# Substitutions in an antibody Fv against a Listeria DUF1871 protein

The target was a DUF1871 domain-containing protein from Listeria, or possibly one domain of it: MRNKVKDVIDEWDPIEVLPFAPSDEYDSEINQIVYFLNRREITDFELADKIEKVFIDAFDDSIIQFTKKEYLAISRKILSENTE

The starting binder was an antibody Fv: VH: QVQLVQSGAEVKKPGSSVKVSCKASGGFNRNQLDSWVRQAPGQGLEYLGWILPYRGDSKYNEKFKGRVTITADKSTSTAYMELSSLRSEDTAVYYCARALIGQGGGGGLDYWGQGTMVTVSS VL: DVVMTQSPLSLPVTLGQPASISCRSSQSLLNSKGYTYLYWFQQRPGQSPRRLIYKVSNRASGVPDRFSGSGSGTDFTLKISRVEAEDVGVYYCMQNIQTLLTFGQGTKLEIK

This is the structural model for those sequences.
């Protein structure tokens, strides 16, 4: 689960910092998302809301301005069964 | 808006070092990259390197590695560039510049300091 | 290293006439996400550089719409539709496809 969350979040790279930063840049956000997922089963909408909250808390809503549909797409990639 | 204010002009002897400061009007955030660029009289722009001021990670142009050190101090919102073993060819205006990355910033050296003239002469 | 090559290096222009500056890179500036990392800067006499255009064609805040950028891959152009006296200065293209940036040589725009 953690590896899949990390792969999706790092590929998304919402502030476009990973070319410069160490590979652990988003680990705090990833850990919060993984902790949330491990507590109970959740819907793609609930995960999308969590992802949004985690990243706005970390970077402020002046920097993070993705739509609900974009967050939902990220949540659906995380919840997908078909990758390793 | 970000303002970048640099330290004043310096006159240095060959073989010495110079440390130029760049104070930002806001604090440091994870989406900021501070760069240093120089311009010799009548010449173009030459890139020295960058720092992520929030984390402290940095990288230097290979031409200058070993002589250039870029640091940042979160408590004062100030980045520094130090150039050692100065030569007459290092006479230039030194600029700091900041990129804001992510939505709205666009990247690519959004804000520039006023420049610091460093003159290397015997 | 990505080499950035500008032409012309000197550009005398009559007021009110168009100007065009070319920039070529030694390799593609397109990344895997579809962004092209080509930037234009203006340096007026005695001033710090300022960003004019980011990611090929986007005008930075406060840049007049007479400035436009275009191009793809390795070939890029900055155009000024009607040159004004305040446009005198040196123009630089820059790549940010690598984290160590490189600039073109500069193009000095002068009024005839």
């Amino acid at each position: 689960m953690r590896n899949k969350v990390k792969d999706v979040i790092d590929e998304w790279d919402p502030i476009e910092v990973l070319p410069f930063a160490p590979s652990d840049e988003y680990d705090s956000e990833i850990n919060q998302i993984v902790y949330f997922l491990n507590r109970r089963e959740i819907t793609d909408f609930e995960l999308a809301d969590k992802i949004e909250k985690v990243f706005i808390d970390a970077f402020d809503d002046s920097i993070i301005q993705f739509t609900k549909k974009e967050y939902l797409a990220i949540s659906r990639k995380i919840l997908s069964e078909n990758t390793e | 808006q970000v303002q970048l204010v640099q330290s004043g002009a310096e006159v240095k002897k060959p073989g010495s070092s110079v440390k130029v400061s760049c104070k930002a009007s806001g604090g440091f955030n994870r989406n900021q990259l501070d760069s240093w660029v120089r311009q010799a009289p009548g010449q173009g722009l030459e890139y020295l390197g960058w720092i992520l001021p929030y984390r402290g990670d940095s990288k230097y142009n290979e031409k200058f590695k070993g002589r250039v050190t870029i640091t940042a101090d979160k408590s004062t919102s100030t980045a520094y560039m130090e150039l050692s073993s100065l030569r007459s060819e290092d006479t230039a205006v030194y600029y700091c510049a900041r990129a804001l990355i992510g939505q709205g910033g666009g990247g690519g050296l959004d804000y520039w300091g006023q420049g610091t003239m460093v003159t290397v002469s015997s | 290293d990505v080499v950035m090559t500008q032409s012309p290096l000197s550009l005398p222009v009559t007021l009110g006439q168009p100007a065009s500056i070319s920039c070529r890179s030694s390799q593609s500036l397109l990344n895997s996400k579809g962004y092209t990392y080509l930037y234009w800067f203006q340096q007026r006499p005695g001033q710090s550089p300022r960003r004019l255009i980011y990611k090929v064609s986007n005008r930075a805040s406060g840049v007049p719409d007479r400035f436009s950028g275009s191009g793809s891959g390795t070939d890029f152009t900055l155009k000024i539709s009607r040159v004004e006296a305040e446009d005198v200065g040196v123009y630089y293209c820059m790549q940010n496809i690598q984290t160590l940036l490189t600039f073109g040589q500069g193009t000095k725009l002068e009024i005839k």

The site centred on a hydrophobic target loop carrying I15, V17, P19, F20, A21 and P22, accompanied by acidic E16, D24, E25 and E29. Target F59 and the loop from I63 to F66 extended this surface.

Binder residues are marked HC (heavy chain) or LC (light chain), and unmarked residues belong to the target. Numbering is sequential along each chain. Each round was built on the best design so far, called the template. All structures and binding effects were computed, so they are plausible estimates rather than measurements.

## Round 1: HC G102E/LC T99V

HC G102, in CDR-H3, grazed I15, while LC T99, in CDR-L3, rested on P19 and F20. Given these substitutions, the binder was predicted to bind worse. No reliable pose emerged, but an added carboxylate may have suited this acidic site poorly.

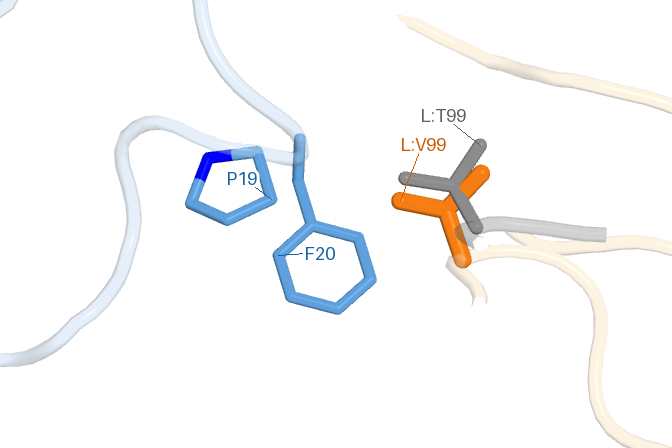
LC T99V beside P19 and F20, with the old side chain gray, the new one orange and target residues blue. Only one of the repeated predictions is pictured each time, with dashes for its possible hydrogen bonds; the discussion ignores those that don't recur across predictions.

## Round 2: HC R30H/HC I101V

HC R30, in CDR-H1, formed salt bridges with E25 and E29, hydrogen-bonded to the E25 backbone and lay against F59. HC I101, in CDR-H3, touched E16 and F20. In this variant, modelled binding was weaker than in the template. Its contacts were uncertain, though histidine probably lacked the reach of arginine.

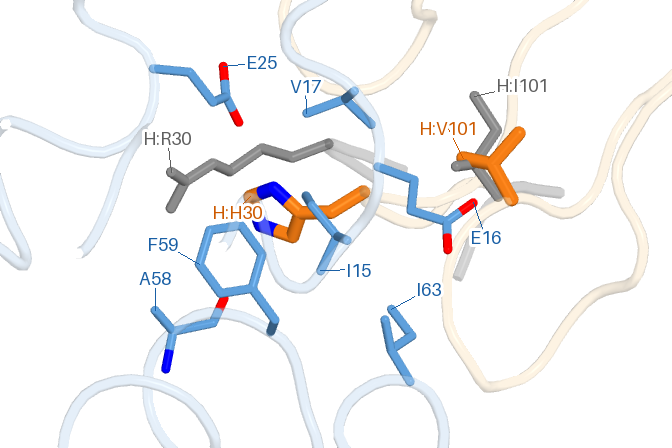
HC R30H/HC I101V with target E16, V17, E25 and F59.

## Round 3: LC Y37R/LC T99E

LC Y37, in CDR-L1, brushed E16, and LC T99 met P19 and F20. Introducing arginine and glutamate gave looser predicted binding. The complex could not be placed confidently, but a charge beside those nonpolar target rings may have been costly to strip of water.

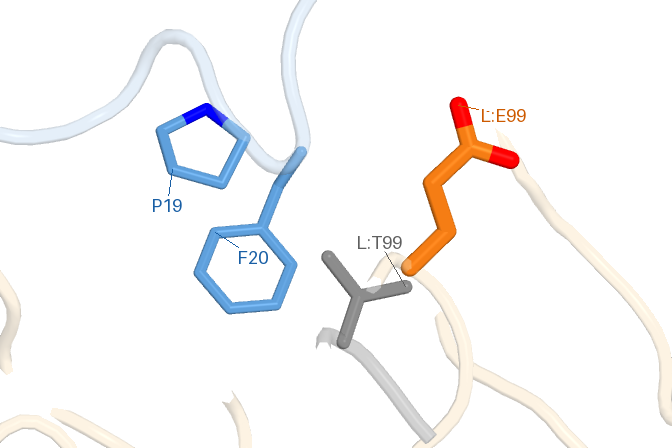
LC T99E with target P19 and F20.

## Round 4: HC R55N/HC Q103R

HC R55, in CDR-H2, leaned on P22 and formed salt bridges with D24 and E25. HC Q103, in CDR-H3, lay against Q65. With this pair, the binder was expected to bind less well. The geometry remained unsettled, but short, neutral asparagine presumably could not replace the salt bridges.

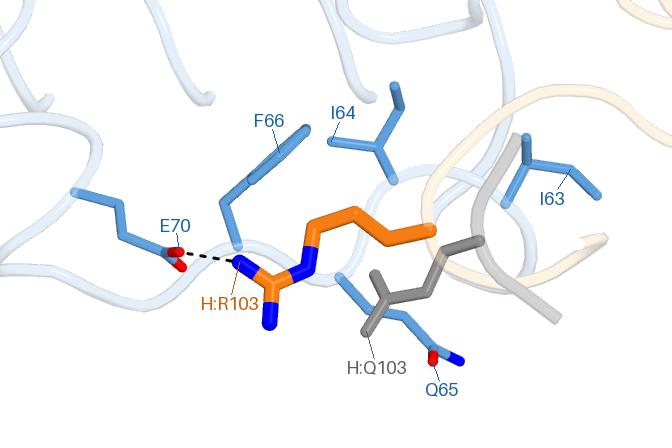
HC Q103R with target I63, I64, Q65, F66 and E70.

## Round 5: HC W50V/HC R55Y

Within CDR-H2, HC W50 contacted F20, and HC R55 engaged P22, D24 and E25. The variant's computed hold on the target was weaker than the template's. No dependable structure resulted. Tyrosine might still have covered a proline, but it offered the acids no opposite charge.

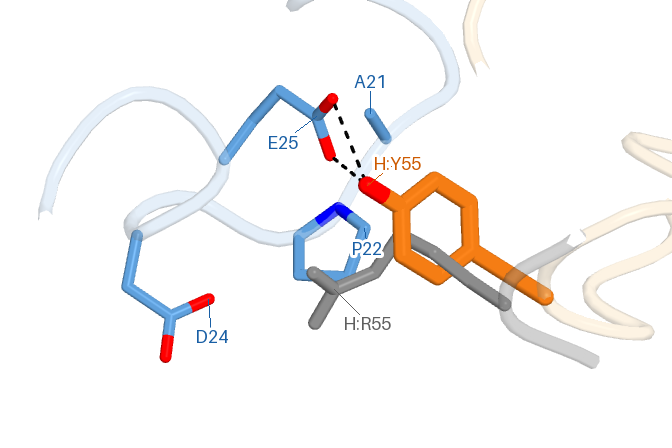
HC R55Y with target A21, P22, D24 and E25.

## Round 6: HC R30L/LC Y37S

HC R30 held E25, E29 and F59, whereas LC Y37 only skimmed E16. Introducing leucine and serine loosened predicted binding and left the pose in doubt. A likely cost was that leucine, although compatible with F59, had no polar group for the glutamates.

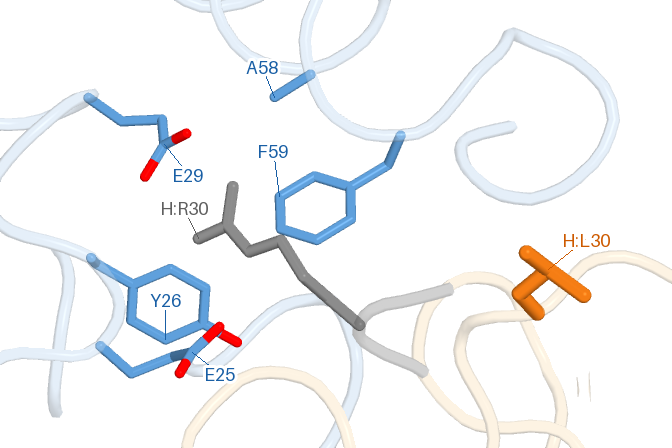
HC R30L, laid onto the template's pose, with target E25, E29 and F59.

## Round 7: HC Q103L/LC T99L

HC Q103 touched Q65, and LC T99 sat against P19 and F20. Given leucine at both positions, the binder was predicted to bind worse. Each substitution removed a polar group, but without a trustworthy pose the contacts offered no explanation.

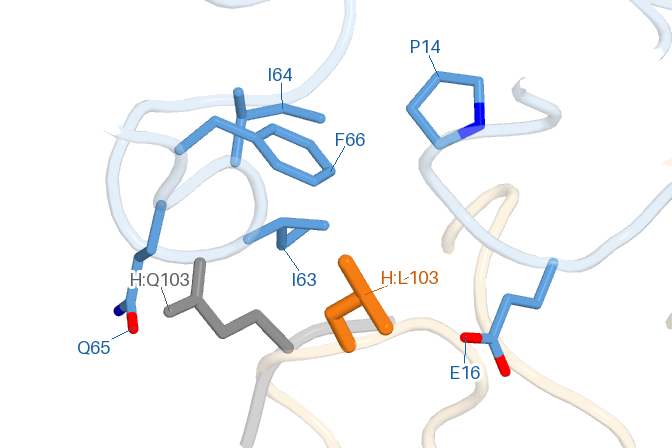
HC Q103L with target I63, I64, Q65 and F66.

## Round 8: HC R30Y/HC I101V

HC R30 linked E25, E29 and F59, while HC I101 met E16 and F20. In this variant, the modelled association was weaker than in the template, and its arrangement was unclear. Losing the arginine network was a plausible cause. As in round 2, the effect of valine could not be separated from it.

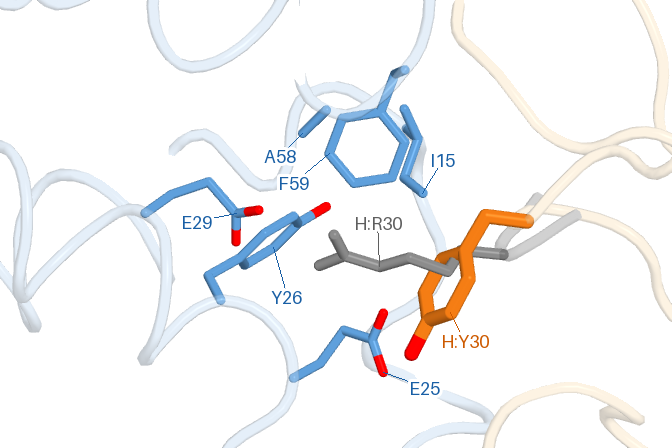
HC R30Y, superimposed on the template's pose, with target E25, E29 and F59.

## Round 9: HC N31D/HC L52I

HC N31, in CDR-H1, touched I63, and HC L52, in CDR-H2, nestled against V17, F20 and A21. Introducing this pair gave looser computed binding with no secure pose. Aspartate may have been repelled by the acidic surface, or isoleucine, which branches nearer the backbone, may have fitted the loop poorly.

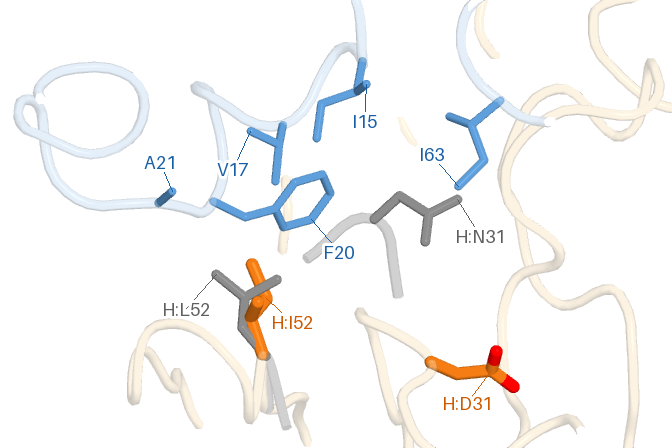
HC N31D/HC L52I, laid onto the template's pose, with target V17, F20, A21 and I63.

## Round 10: HC N31W/HC R55N

HC N31 contacted I63, while HC R55 spanned P22, D24 and E25. With these substitutions, the binder was expected to bind worse. New contacts could not be assigned, but any packing by tryptophan apparently failed to offset the missing salt bridges.

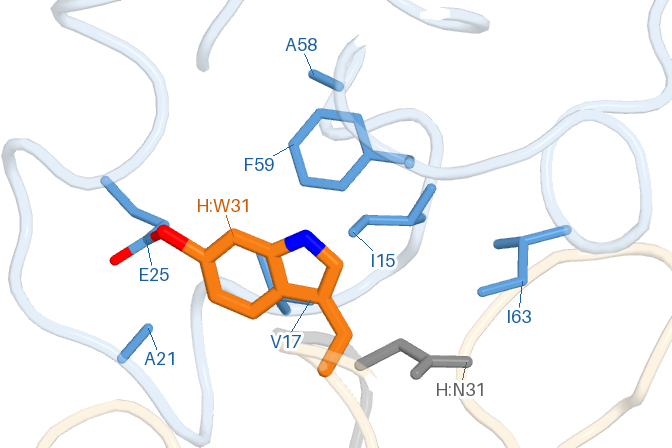
HC N31W with target I15, V17, F59 and I63.

## Round 11: HC N31I/HC R55N

Here isoleucine replaced HC N31 beside I63, and asparagine again replaced HC R55 beside P22, D24 and E25. The variant's predicted binding was weaker than the template's, with an uncertain pose. The recurrence of HC R55N cast suspicion on it, although it had not been tested alone.

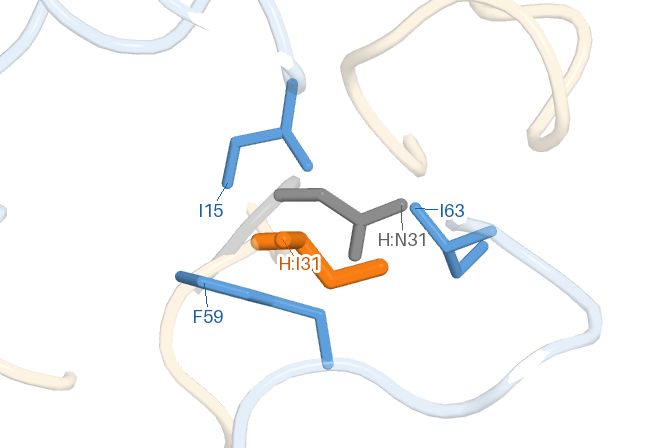
HC N31I with target I15, F59 and I63.

## Round 12: HC R55E/LC Y37F

HC R55 covered P22 and paired with D24 and E25, and LC Y37 lightly touched E16. Introducing glutamate and phenylalanine loosened modelled binding. No firm placement emerged, but the reversed charge probably repelled the target's acids. The effect of removing the tyrosine hydroxyl remained unknown.

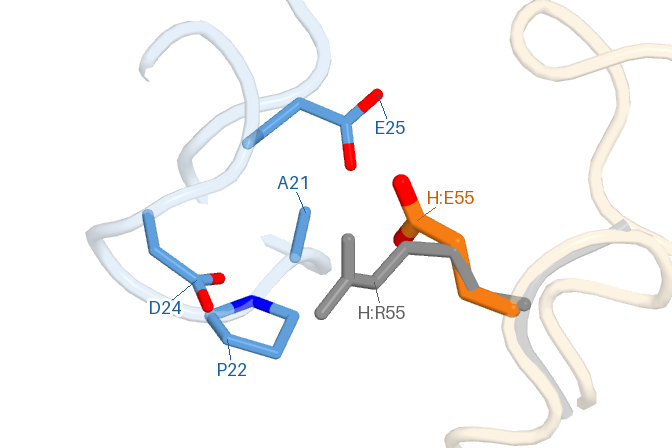
HC R55E, overlaid on the template's pose, with target P22, D24 and E25.

## Round 13: HC N31F/LC T99L

HC N31 lay beside I63, and LC T99 against P19 and F20. Given these larger, nonpolar residues, the binder was predicted to bind less well. Crowding was possible at either position, but the structure was too uncertain to tell. The starting design remained the template.

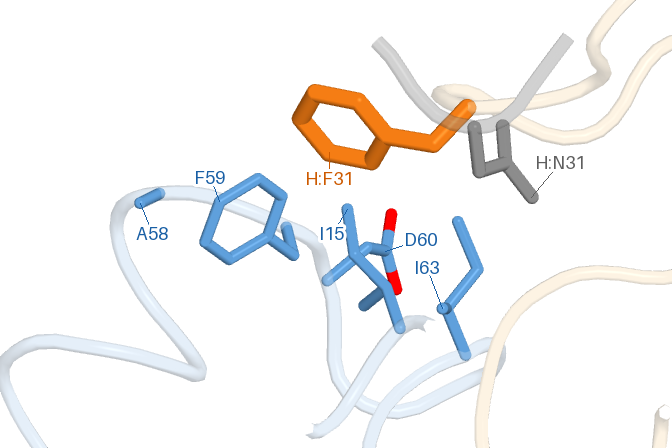
HC N31F with target I15, F59 and I63.

## Round 14: HC L33V/HC W50L

HC L33, in CDR-H1, and HC W50 both pressed against F20. In this variant, predicted binding was stronger than in the template, and both substitutions were carried forward.

The smaller side chains still touched F20, while HC K59 gained contact with that residue and a hydrogen bond to the P19 backbone. Reduced bulk may have let the target loop settle more closely without losing its hydrophobic surroundings. Neither substitution could be credited alone.

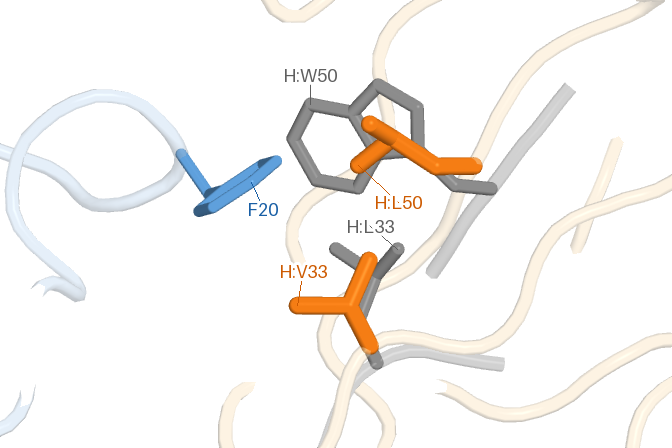
HC L33V/HC W50L with target F20.

## Round 15: HC N31H/HC L52K

In the new template, HC N31 touched I63, and HC L52 rested on F20 and A21. Introducing histidine and lysine gave far looser predicted binding, so neither was kept. The pose was unreliable, but placing a charge against the hydrophobic loop was a likely penalty.

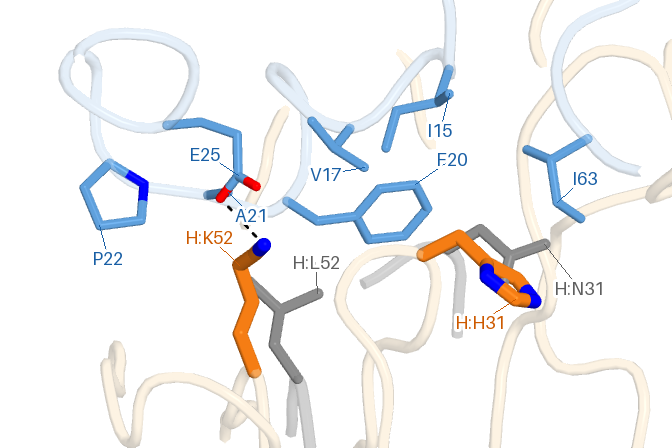
HC N31H/HC L52K with target V17, F20, A21 and I63.

## Round 16: HC I101L/HC G102K

HC I101 now contacted V17 and F20, and HC G102 shared a backbone hydrogen bond with I15. Given this pair, the binder was predicted to bind far better, and it became the template.

HC L101 kept the contacts with V17 and F20. HC K102 lay against I63 in place of the bond to I15, and neighbouring HC Q103 gained a backbone-to-backbone hydrogen bond with I63. CDR-H3 may have settled toward that loop, with the hydrocarbon stem of lysine supplying packing and its charge suiting the acidic site. The share due to each substitution was unresolved.

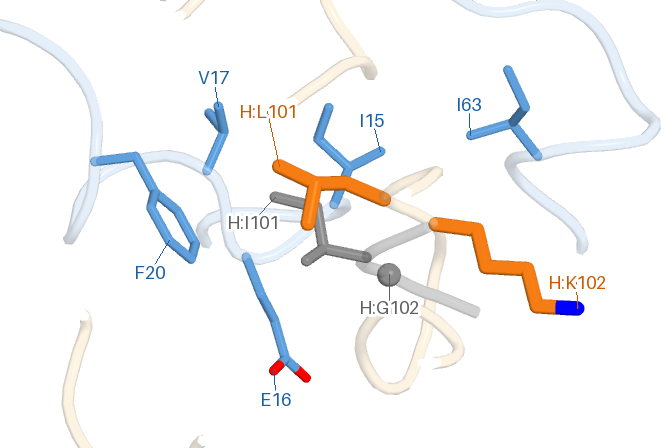
HC I101L/HC G102K with target I15, V17, F20 and I63.

## Round 17: HC R30K/HC Q103Y

HC R30 still engaged E25, E29 and F59. HC Q103 hydrogen-bonded to the backbones of I63, Q65 and F66 and nestled against the latter two. In this variant, computed binding was far weaker than in the template, which was retained.

No credible pose resulted. Lysine preserved the charge but lacked arginine's flat, hydrogen-bonding guanidinium group, while tyrosine lacked glutamine's amide. Either loss could have disrupted a closely fitted polar network.

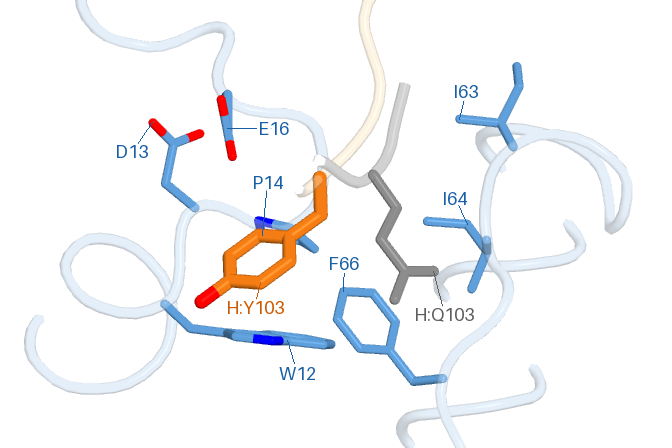
HC Q103Y with target P14, E16, I63 and F66.

## Round 18: HC L50W/HC L100I

HC L50 touched F20, whereas HC L100, in CDR-H3, had no consistent target contact. Introducing this pair gave tighter predicted binding, and both substitutions were kept.

The restored HC W50 lay against F20, and HC I100 just reached I63. HC N31 lost its contact with I63, and HC K59 its hydrogen bond to P19, so the contacts did not readily explain the gain. Tryptophan's broad ring may have fitted well alongside the smaller HC V33, or isoleucine may have helped shape CDR-H3.

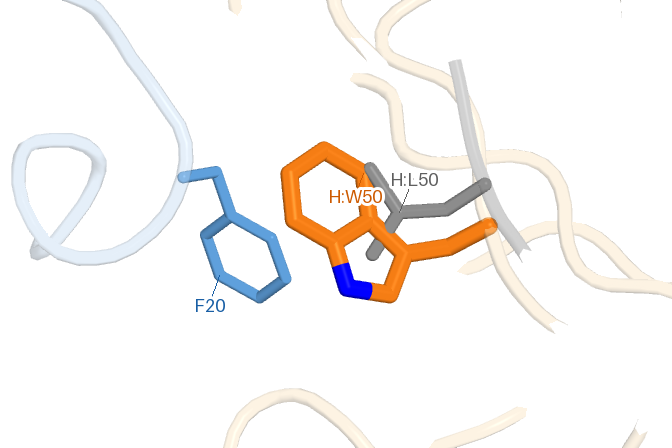
HC L50W with target F20.

## The resulting design: HC L33V/HC L100I/HC I101L/HC G102K

The round 18 variant ranked best overall, with a confidently modelled interface and far better predicted binding than the start: VH: QVQLVQSGAEVKKPGSSVKVSCKASGGFNRNQVDSWVRQAPGQGLEYLGWILPYRGDSKYNEKFKGRVTITADKSTSTAYMELSSLRSEDTAVYYCARAILKQGGGGGLDYWGQGTMVTVSS VL: DVVMTQSPLSLPVTLGQPASISCRSSQSLLNSKGYTYLYWFQQRPGQSPRRLIYKVSNRASGVPDRFSGSGSGTDFTLKISRVEAEDVGVYYCMQNIQTLLTFGQGTKLEIK

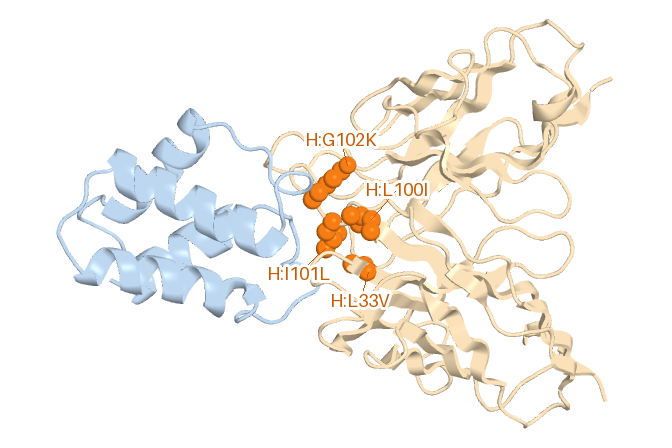
The whole final complex, with the target pale blue, the binder pale orange and side chains that differ from the start as orange spheres.

## What the target wanted from a binder

The predictions favored a largely nonpolar enclosure for F20, formed by HC V33, HC W50, HC L52, HC L101 and the small LC T99. For the acidic patch they favored arginines, with HC R30 engaging E25 and E29 and HC R55 engaging D24 and E25. Along the loop from I63 to F66, they favored HC K102 for packing and HC Q103 for hydrogen bonds to the backbone, with HC I100 nearby. Around this core, HC D57 touched P22, while LC Y37 hydrogen-bonded to E16 and LC K33 to the backbones of W12 and D13.

The predictions disfavored replacing either arginine or HC Q103, placing charge beside F20 at HC 52 or LC 99, and adding acidic residues to the interface. No variant altered at HC N31, LC Y37 or LC T99 improved on its template. Because every round changed two positions, these preferences were better supported for the combinations than for any single substitution.